The target is acetolactate synthase from Alphaproteobacteria, possibly just one domain of the enzyme. The site spans a charged helix, the loop after it and neighboring strands. The binder is an antibody Fv.

Target sequence: MTRNTPSLEHIRIEFACEEGALRRTLGVIEARGFSVRSMQMGSDGDRAVMTLALAPMDPSRRIDTLLRQLDRVYAVENAIHLSNDTRVAEVVHVANG

Starting binder: VH: EVKLVESEGGLVQPGSSMKFSCTASGFTFSTQDMAWVRQVPGKGLEWVANISDDGSKTDYLDSLKSRFIISRDNAKNILYLQMSSLKSEDTATYYCARIKGGTKKLYWGQGTTLTVSS VL: DIVMTQSQKFMSTSVGDRVSVTCKASQNIGDKLAWYQQKPGQSPKALIYSAGRRASGVPDRFTGSGSGTDFTLTINNVQSEDLAYFCQQDYNSRFTFGGGTKLEIK

Folding the sequences together gives this model.
Amino acid sequence: MTRNTPSLEHIRIEFACEEGALRRTLGVIEARGFSVRSMQMGSDGDRAVMTLALAPMDPSRRIDTLLRQLDRVYAVENAIHLSNDTRVAEVVHVANG
Amino acid sequence: EVKLVESEGGLVQPGSSMKFSCTASGFTFSTQDMAWVRQVPGKGLEWVANISDDGSKTDYLDSLKSRFIISRDNAKNILYLQMSSLKSEDTATYYCARIKGGTKKLYWGQGTTLTVSS
Amino acid sequence: DIVMTQSQKFMSTSVGDRVSVTCKASQNIGDKLAWYQQKPGQSPKALIYSAGRRASGVPDRFTGSGSGTDFTLTINNVQSEDLAYFCQQDYNSRFTFGGGTKLEIK
């Protein structure tokens, strides 16, 4: 009975609120072999910000490859790998903004 | 917010060298292709160079490739343009630009002005 | 290199008018065409990408159309801040730009 607490990768995605944008964005994350462990999204006008905690499904999955693929989604304006300090600030910013 | 800030421009004499830097924030710099574009007074916008996200691939406007070098420091989030043997026709506002994947939409910096004059 | 031509350098217009800015590519570029607006003293800002898709936050008075070699930016309800417009091909990584069209508001 081994409890595993893997180190999670935190990302922030800014995207335009167009038809299918959320579905395509989440689809890329899962297709690139990342499991969504938590997700928080807020929107402000025609834009949305989503912060996710991700676990790679195997050790070969690279966060920078995911970020490049997210950048190719037309509605995605920005995808950022967060540090611990940046992660805290980004969550507060979304809530206040 | 994507932010690109070019270093201070200046007035230099023909034949001089100069290096611009561009400090990037608000996006993951190391995963993005980057470019320099200049705006020549009276002639409009002109692509100068681009560089791949890891710096391994570069391309230049043919007339500039012998004198201009694009480079990047992904640890510091800085894009560079080294310019040598400057000519009066290099007088322009130089823009650092992020190239969005997929759409190839450009996110432009604030711009910095180089004047090459005797 | 792909030459982008905006045949009209200046266009006279009035606030509230409808204006069409044209751009011609020297070869078929499909829908790989962007439109930028530039106000005096500012960097260019994207209006349209992929020939007809408005960038986020761009008012619907801006409409892009065309494909292949001939492209049009239509501006409805021209305002005093609508000054200069550039097209850009992104068919390949060696971007080229149109020479620009400046609106002269009378």
């Amino acid at each position: 009975m081994t409890r595993n607490t893997p180190s999670l990768e935190h990302i922030r995605i800014e995207f335009a609120c167009e038809e299918g944008a959320l579905r395509r964005t989440l689809g890329v994350i899962e297709a690139r072999g990342f499991s969504v462990r938590s997700m928080q999204m807020g929107s402000d006008g025609d834009r949305a910000v989503m912060t996710l905690a991700l676990a790679p499904m195997d050790p070969s999955r690279r966060i920078d490859t995911l970020l490049r693929q997210l950048d190719r989604v037309y509605a995605v304006e920005n995808a950022i790998h967060l540090s611990n300090d940046t992660r805290v600030a980004e969550v507060v910013h979304v809530a206040n903004g | 917010e994507v932010k690109l800030v070019e270093s201070e421009g200046g007035l230099v004499q023909p034949g001089s060298s100069m290096k611009f830097s561009c400090t990037a924030s608000g996006f993951t710099f190391s995963t993005q292709d980057m470019a320099w574009v200049r705006q020549v007074p009276g002639k409009g916008l002109e692509w100068v160079a681009n560089i791949s996200d890891d710096g391994s691939k570069t391309d230049y406007l043919d007339s500039l490739k012998s004198r201009f070098i694009i480079s990047r420091d992904n640890a510091k989030n800085i894009l560079y343009l080294q310019m040598s043997s400057l000519k009066s026709e290099d007088t322009a506002t130089y823009y650092c630009a992020r190239i969005k994947g997929g759409t190839k939409k450009l996110y432009w910096g604030q711009g910095t002005t180089l004047t090459v004059s005797s | 290199d792909i030459v982008m031509t905006q045949s009209q350098k200046f266009m006279s217009t009035s606030v509230g008018d409808r204006v069409s800015v044209t751009c011609k590519a020297s070869q078929n570029i499909g829908d790989k065409l962007a439109w930028y607006q530039q106000k005096p003293g500012q960097s260019p800002k994207a209006l349209i990408y992929s020939a007809g898709r408005r960038a986020s936050g761009v008012p619907d008075r801006f409409t892009g159309s065309g494909s292949g070699t001939d492209f049009t930016l239509t501006i409805n309800n021209v305002q005093s801040e609508d000054l200069a417009y550039f097209c850009q091909q992104d068919y390949n990584s060696r971007f080229t730009f149109g020479g620009g069209t400046k609106l002269e508001i009378k």

All structures and outcomes here are model predictions, and experiments might show something different. H: and L: mark the binder's heavy and light chains, and target residues have no prefix. Numbering is sequential along each chain.

At the start, CDR-H1 lies against the target's D64, L67, R68, N78 and A79, while H:D53 pairs with R68. CDR-H3 engages D71 and the stretch from V73 to E77, and L:R53 reaches E18 and Y74. Each variant is made from, and compared with, the best design so far, called the incumbent.

## Variant 1

Would H:T103→E/H:Y107→I outcompete the incumbent?

Result: No, it is predicted to lose. Both mutations lie in CDR-H3. H:E103 packs on Y74 as the threonine does, while H:I107 gives up the tyrosine's light touch on E77. Elsewhere, H:R98 gains a hydrogen bond to N78 and H:K100 packs on D71, so the contacts do not readily explain the loss.

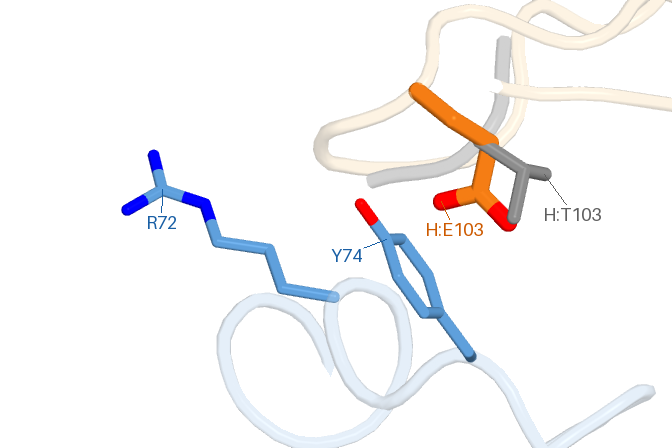
H:T103→E beside R72 and Y74, with the old side chain gray, the new one orange and target residues blue. Here and below, any dashes link polar atoms that lie close in one sampled model; a bond that most other predictions lack is treated as absent in the text.

## Variant 2

Is H:G102→Y/H:Y107→M a gain or a loss for binding?

Result: A large predicted loss. In the incumbent, H:G102 in CDR-H3 skims D71, R72 and Y74, and H:Y107 grazes E77. The variant has no reliable placement on the target. Glycine allows tight turns and close approach, which a tyrosine may hinder.

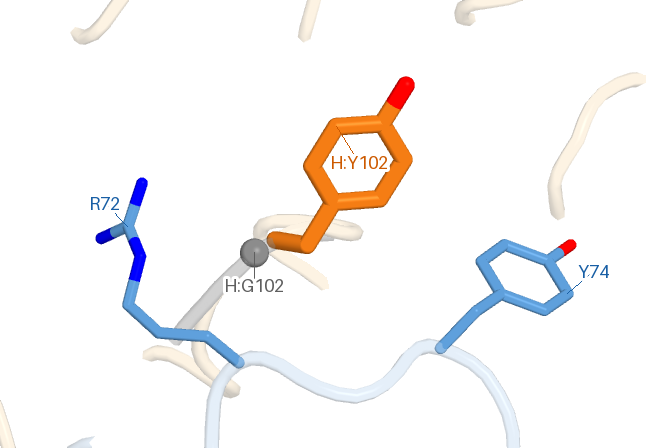
H:G102→Y with the target's R72 and Y74.

## Variant 3

Does H:F27→S/H:I99→R compromise recognition of the target?

Result: Yes, predicted recognition suffers. H:F27 in CDR-H1 only brushes N78 and I80, and H:I99 in CDR-H3 brushes D71, yet the variant's position becomes uncertain. These hydrophobic side chains may support their loops in a way polar replacements cannot.

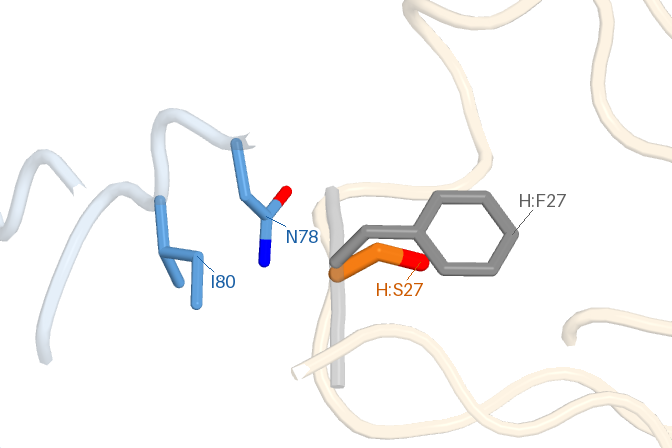
H:F27→S near N78 and I80.

## Variant 4

Is H:F27→R/H:G102→Y harmful or helpful to the complex?

Result: Very harmful, by prediction. Neither original residue makes more than glancing contact, but no dependable complex emerges without them. A charge replacing the hydrophobic H:F27 and a ring replacing H:G102 could each distort a binding loop.

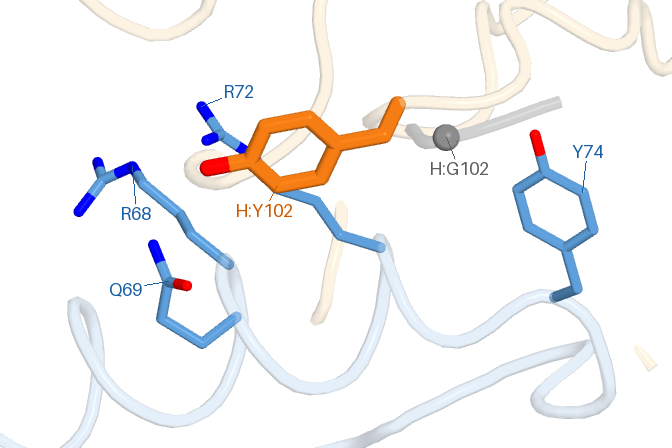
H:G102→Y, laid onto the incumbent's pose, with R68, Q69, R72 and Y74.

## Variant 5

Would H:G101→E/H:T103→F be a stronger or a weaker candidate?

Result: Weaker, the model suggests. In the incumbent's CDR-H3, the H:G101 backbone hydrogen-bonds to D71 and H:T103 packs on Y74. The variant cannot be placed with confidence. Glutamate may crowd that close backbone approach and repel D71, though the phenylalanine could also contribute.

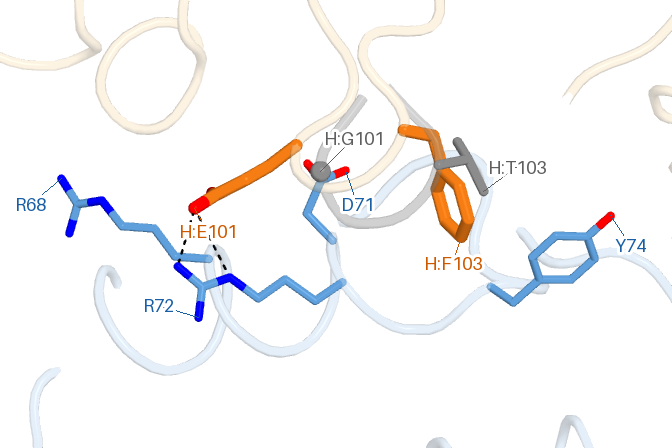
H:G101→E/H:T103→F with R68, D71, R72 and Y74.

## Variant 6

Would H:Y107→R/L:R53→F outcompete the incumbent?

Result: Probably not; they are predicted to be evenly matched. Neither new residue holds a lasting contact, so CDR-L2 loses its salt bridge to E18 and its packing on Y74. H:R98 trades its D71 salt bridge for a hydrogen bond to N78, while H:K100 and the framework residue L:Y49 now pack on Y74. These shifts may offset one another, and the E18 bridge seems dispensable.

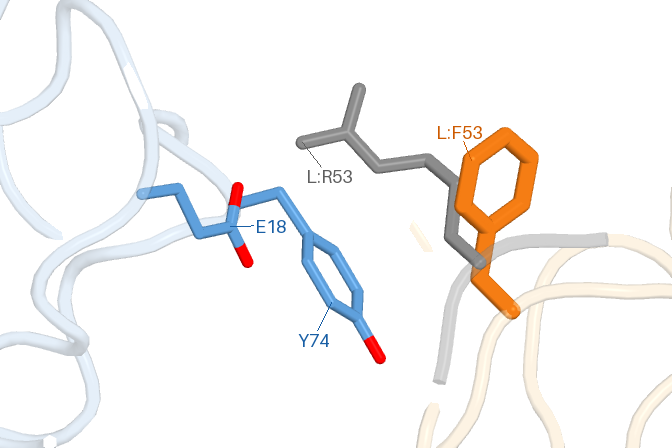
L:R53→F with E18 and Y74.

## Variant 7

Is H:R98→A/H:G102→R a gain or a loss for binding?

Result: A predicted loss, with no settled binding position. H:R98 in CDR-H3 normally forms a salt bridge with D71 and a hydrogen bond to the E77 backbone, and alanine's side chain can do neither. The arginine replacing H:G102 evidently does not compensate, perhaps because it lies close to the positive R72.

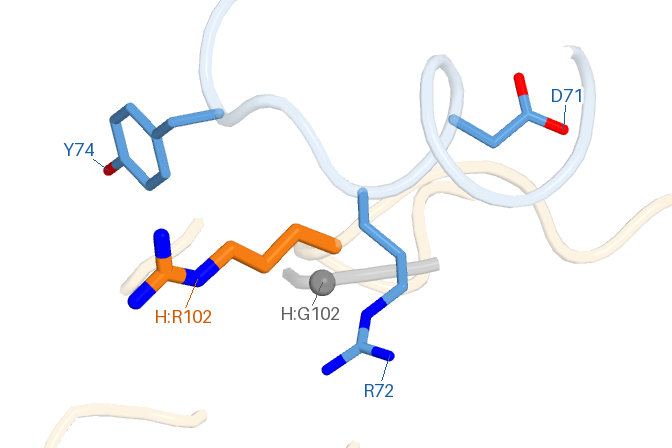
H:G102→R with D71, R72 and Y74.

## Variant 8

Does H:T31→D/L:S50→P compromise recognition?

Result: Yes, in the model it does. In CDR-H1, H:D31 keeps the threonine's packing on R68 and adds a salt bridge there, but loses D64. Nearby, H:T28 comes off L67. In CDR-L2, L:P50 packs on Y74, which the serine only grazes. The new contacts do not pay off, possibly because aspartate repels D64 or proline strains its loop.

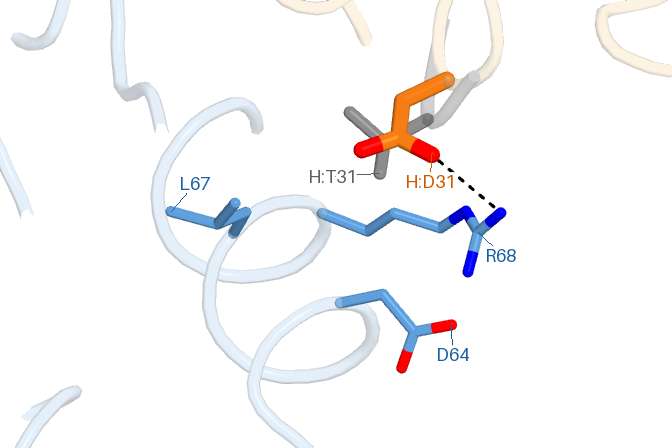
H:T31→D with D64, L67 and R68.

## Variant 9

Is H:S30→R/L:R53→Y harmful or helpful to the complex?

Result: Very helpful, by prediction, and this becomes the incumbent. H:S30 in CDR-H1 scarcely reaches R68, whereas H:R30 packs on D64, forms a salt bridge with it and hydrogen-bonds to H81. Its long, positive side chain thus links the target's helix and strand. L:Y53 gives up the E18 and Y74 contacts. H:R30 is the likelier source of the gain, although the mutations are not tested separately.

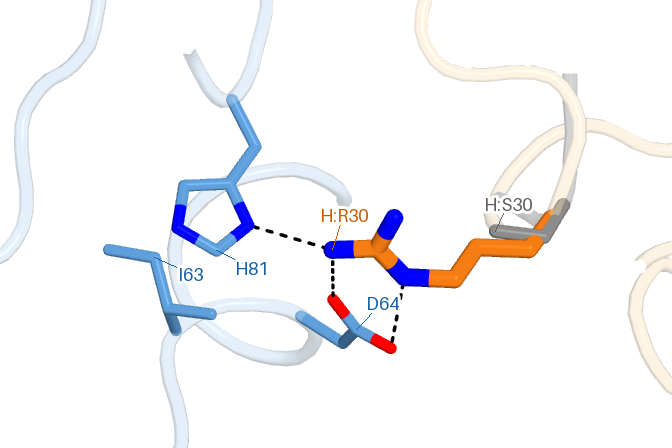
H:S30→R with I63, D64 and H81.

## Variant 10

Would H:G26→S/H:G101→R be a stronger or a weaker candidate?

Result: Much weaker, as modelled. Both glycines bind through their backbones, H:G26 in CDR-H1 to N78 and H:G101 to D71. With side chains added, no convincing arrangement is found. Variants with either charge at H:101 have now lost, which hints at limited room or backbone strain, though each carries a second mutation.

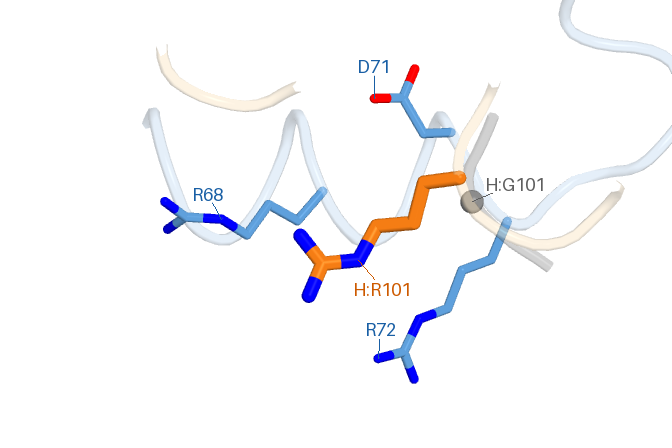
H:G101→R with R68, D71 and R72.

## Variant 11

Would H:R98→H/H:G102→K outcompete the incumbent?

Result: No, it is predicted to lose heavily, and its placement is unreliable. Histidine is shorter than arginine and mostly uncharged, so it is a poor substitute for linking D71 to the E77 backbone. Lysine adds bulk and positive charge where H:G102 just touches R72. Either could account for the loss.

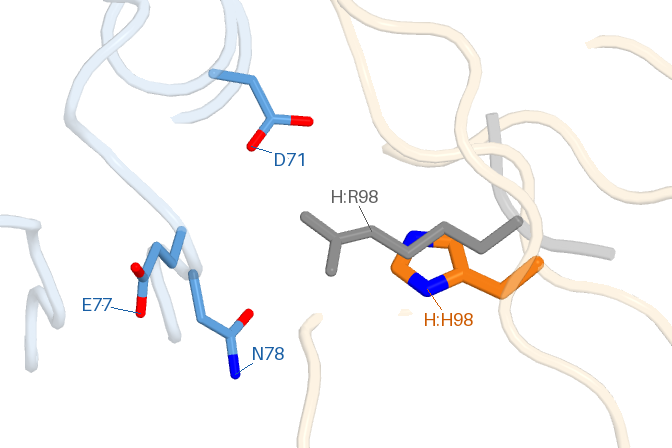
H:R98→H with D71, E77 and N78.

## Variant 12

Is H:F27→L/H:T103→M a gain or a loss for binding?

Result: Seemingly neither; the prediction is a wash, and the incumbent stays. H:L27 brushes N78 and I80 just as the phenylalanine does, while H:M103 drops the packing on Y74. Given the losing variants with serine or arginine at H:27, that position may need hydrophobicity more than a ring. The H:T103 contact appears expendable.

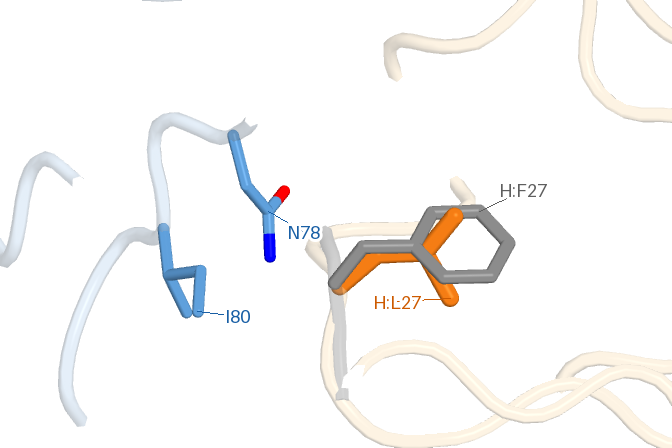
H:F27→L near N78 and I80.

## Variant 13

Does H:T31→W/H:Y107→S compromise recognition?

Result: Yes, predicted recognition suffers badly, and the binder finds no clear position. In this incumbent, H:T31 nestles against D64, L67 and R68, a spot that may be too tight for tryptophan. H:Y107 now hydrogen-bonds to E77, which the much shorter serine is unlikely to reach.

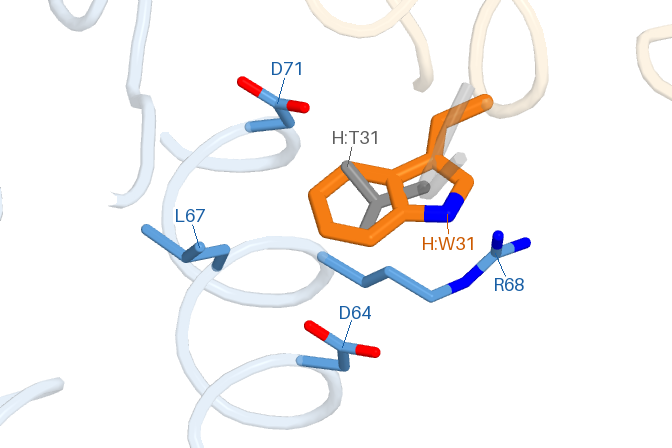
H:T31→W with D64, L67, R68 and D71.

## Variant 14

Is H:R30→S/H:T31→V harmful or helpful to the complex?

Result: Harmful, by prediction. Valine, similar in shape to threonine, keeps the packing on D64, L67 and R68. The restored H:S30 merely skims D64 and R68, without the salt bridge or the hydrogen bond to H81. That points to the missing arginine as the main cost.

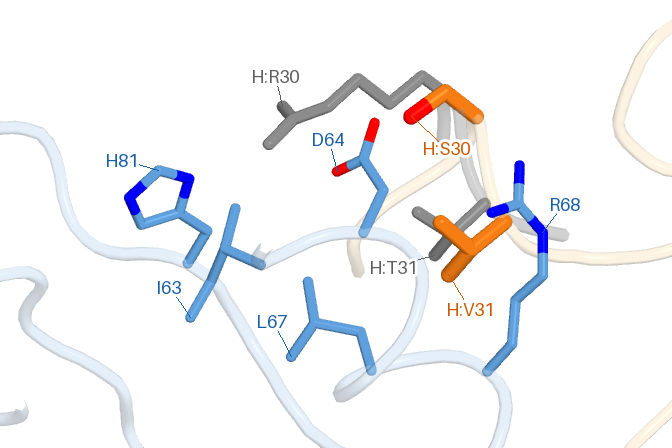
H:R30→S/H:T31→V with I63, D64, L67, R68 and H81.

## Variant 15

Would L:A55→L/L:D90→T be a stronger or a weaker candidate?

Result: Stronger, the model suggests, and it becomes the incumbent. Neither original residue has a stable contact with the target. L:L55 in CDR-L2 now just reaches E77, while L:T90 in CDR-L3 still makes no regular contact. So small a change hardly explains the gain, which may come indirectly from better support for the binding loops.

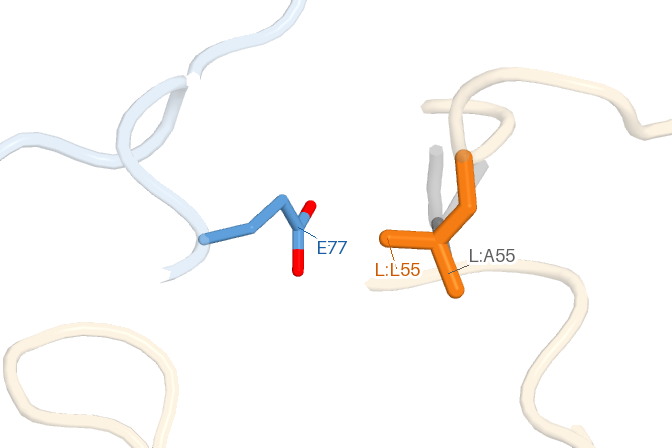
L:A55→L near E77.

## Variant 16

Would H:R98→M/H:G102→Y outcompete the incumbent?

Result: No, it is predicted to fall far behind, with no trustworthy pose. Methionine keeps much of arginine's length but lacks the charge for D71 and the hydrogen-bond donors for the E77 backbone. Tyrosine again adds a ring where H:G102 passes close to R72 and Y74.

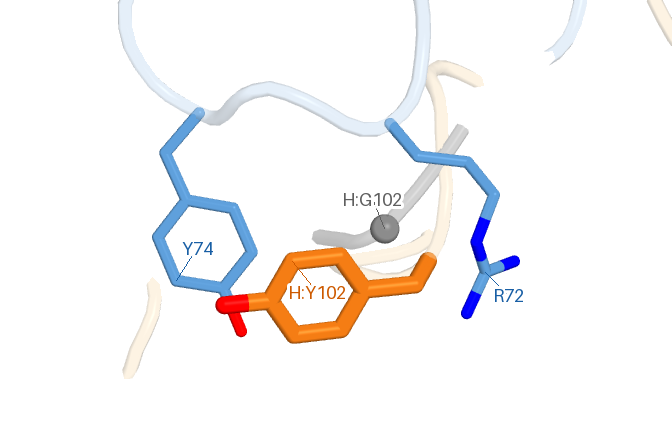
H:G102→Y, laid onto the incumbent's pose, with R72 and Y74.

## Variant 17

Is H:R30→Q/H:G102→L a gain or a loss for binding?

Result: A large predicted loss. The neutral, shorter H:Q30 loses D64 and H81 and only grazes R68. H:L102 packs on R72, which glycine barely reaches, and H:K100 gains packing on E77. A side chain can therefore fit at H:102, but the added packing does not make up for the lost arginine contacts or any strain in the loop.

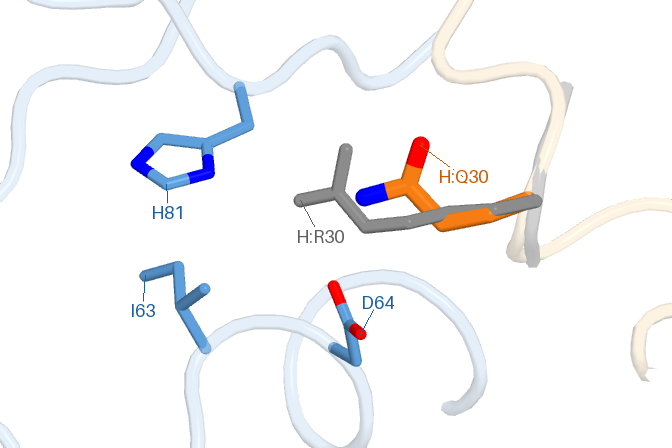
H:R30→Q with I63, D64 and H81.

## Variant 18

Does H:K100→L/L:L55→P compromise recognition?

Result: Yes, severely, according to the prediction, and the complex is no longer well defined. H:K100 in CDR-H3 forms a salt bridge with D71 and hydrogen-bonds to the backbones of D71, V73 and V76. Those oxygens, clustered at the end of the helix, suit lysine's positive tip and offer leucine little. Proline in place of L:L55, at the edge of E77, may also disturb CDR-L2.

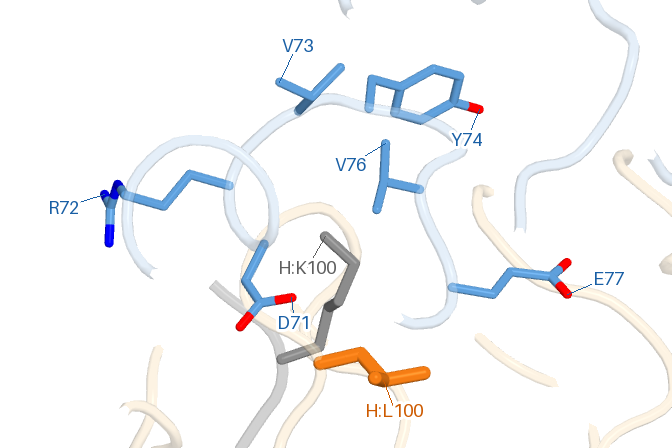
H:K100→L with D71, R72, V73, Y74, V76 and E77.

## What the target wants

The best design is variant 15, which carries H:S30→R/L:R53→Y/L:A55→L/L:D90→T and is predicted to bind far better than the start.

Final binder: VH: EVKLVESEGGLVQPGSSMKFSCTASGFTFRTQDMAWVRQVPGKGLEWVANISDDGSKTDYLDSLKSRFIISRDNAKNILYLQMSSLKSEDTATYYCARIKGGTKKLYWGQGTTLTVSS VL: DIVMTQSQKFMSTSVGDRVSVTCKASQNIGDKLAWYQQKPGQSPKALIYSAGYRLSGVPDRFTGSGSGTDFTLTINNVQSEDLAYFCQQTYNSRFTFGGGTKLEIK

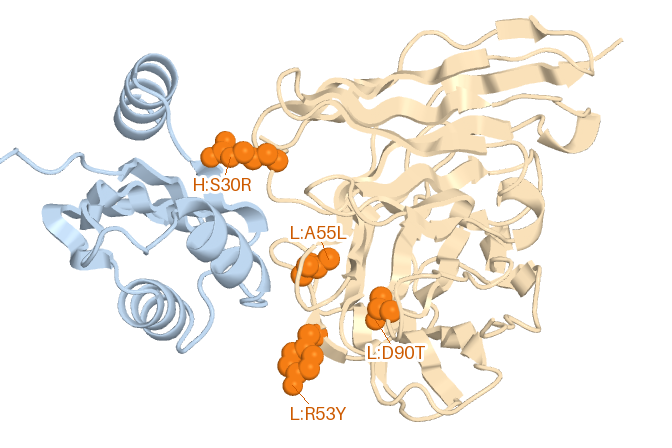
The whole final complex, with the target pale blue, the binder pale orange and side chains that differ from the start as orange spheres.

The predictions favor a heavy-chain interface built on long, positive side chains facing the target's acids and backbone oxygens. H:R30 holds D64 and H81, H:R98 links D71 to E77, and H:K100 caps the end of the helix. In the final model, H:K105 and H:Y107 also engage E77, and H:D53 pairs with R68.

Around these, the predictions favor a compact threonine-like residue at H:31, H:T28 against L67, and a hydrophobic residue at H:27. They also favor keeping glycine at H:26, H:101 and H:102. Every variant replacing one of these loses, although always alongside another mutation. H:T103 and L:Y49 pack on Y74, but the H:T103 contact seems optional, as does a salt bridge to E18. The light-chain pair L:L55 and L:T90 is favored for reasons the contacts leave unclear.

The changes to avoid, by these predictions, are shortening or neutralizing the positive anchors, adding side chains to the glycines, and putting an acid or a bulky ring at H:31.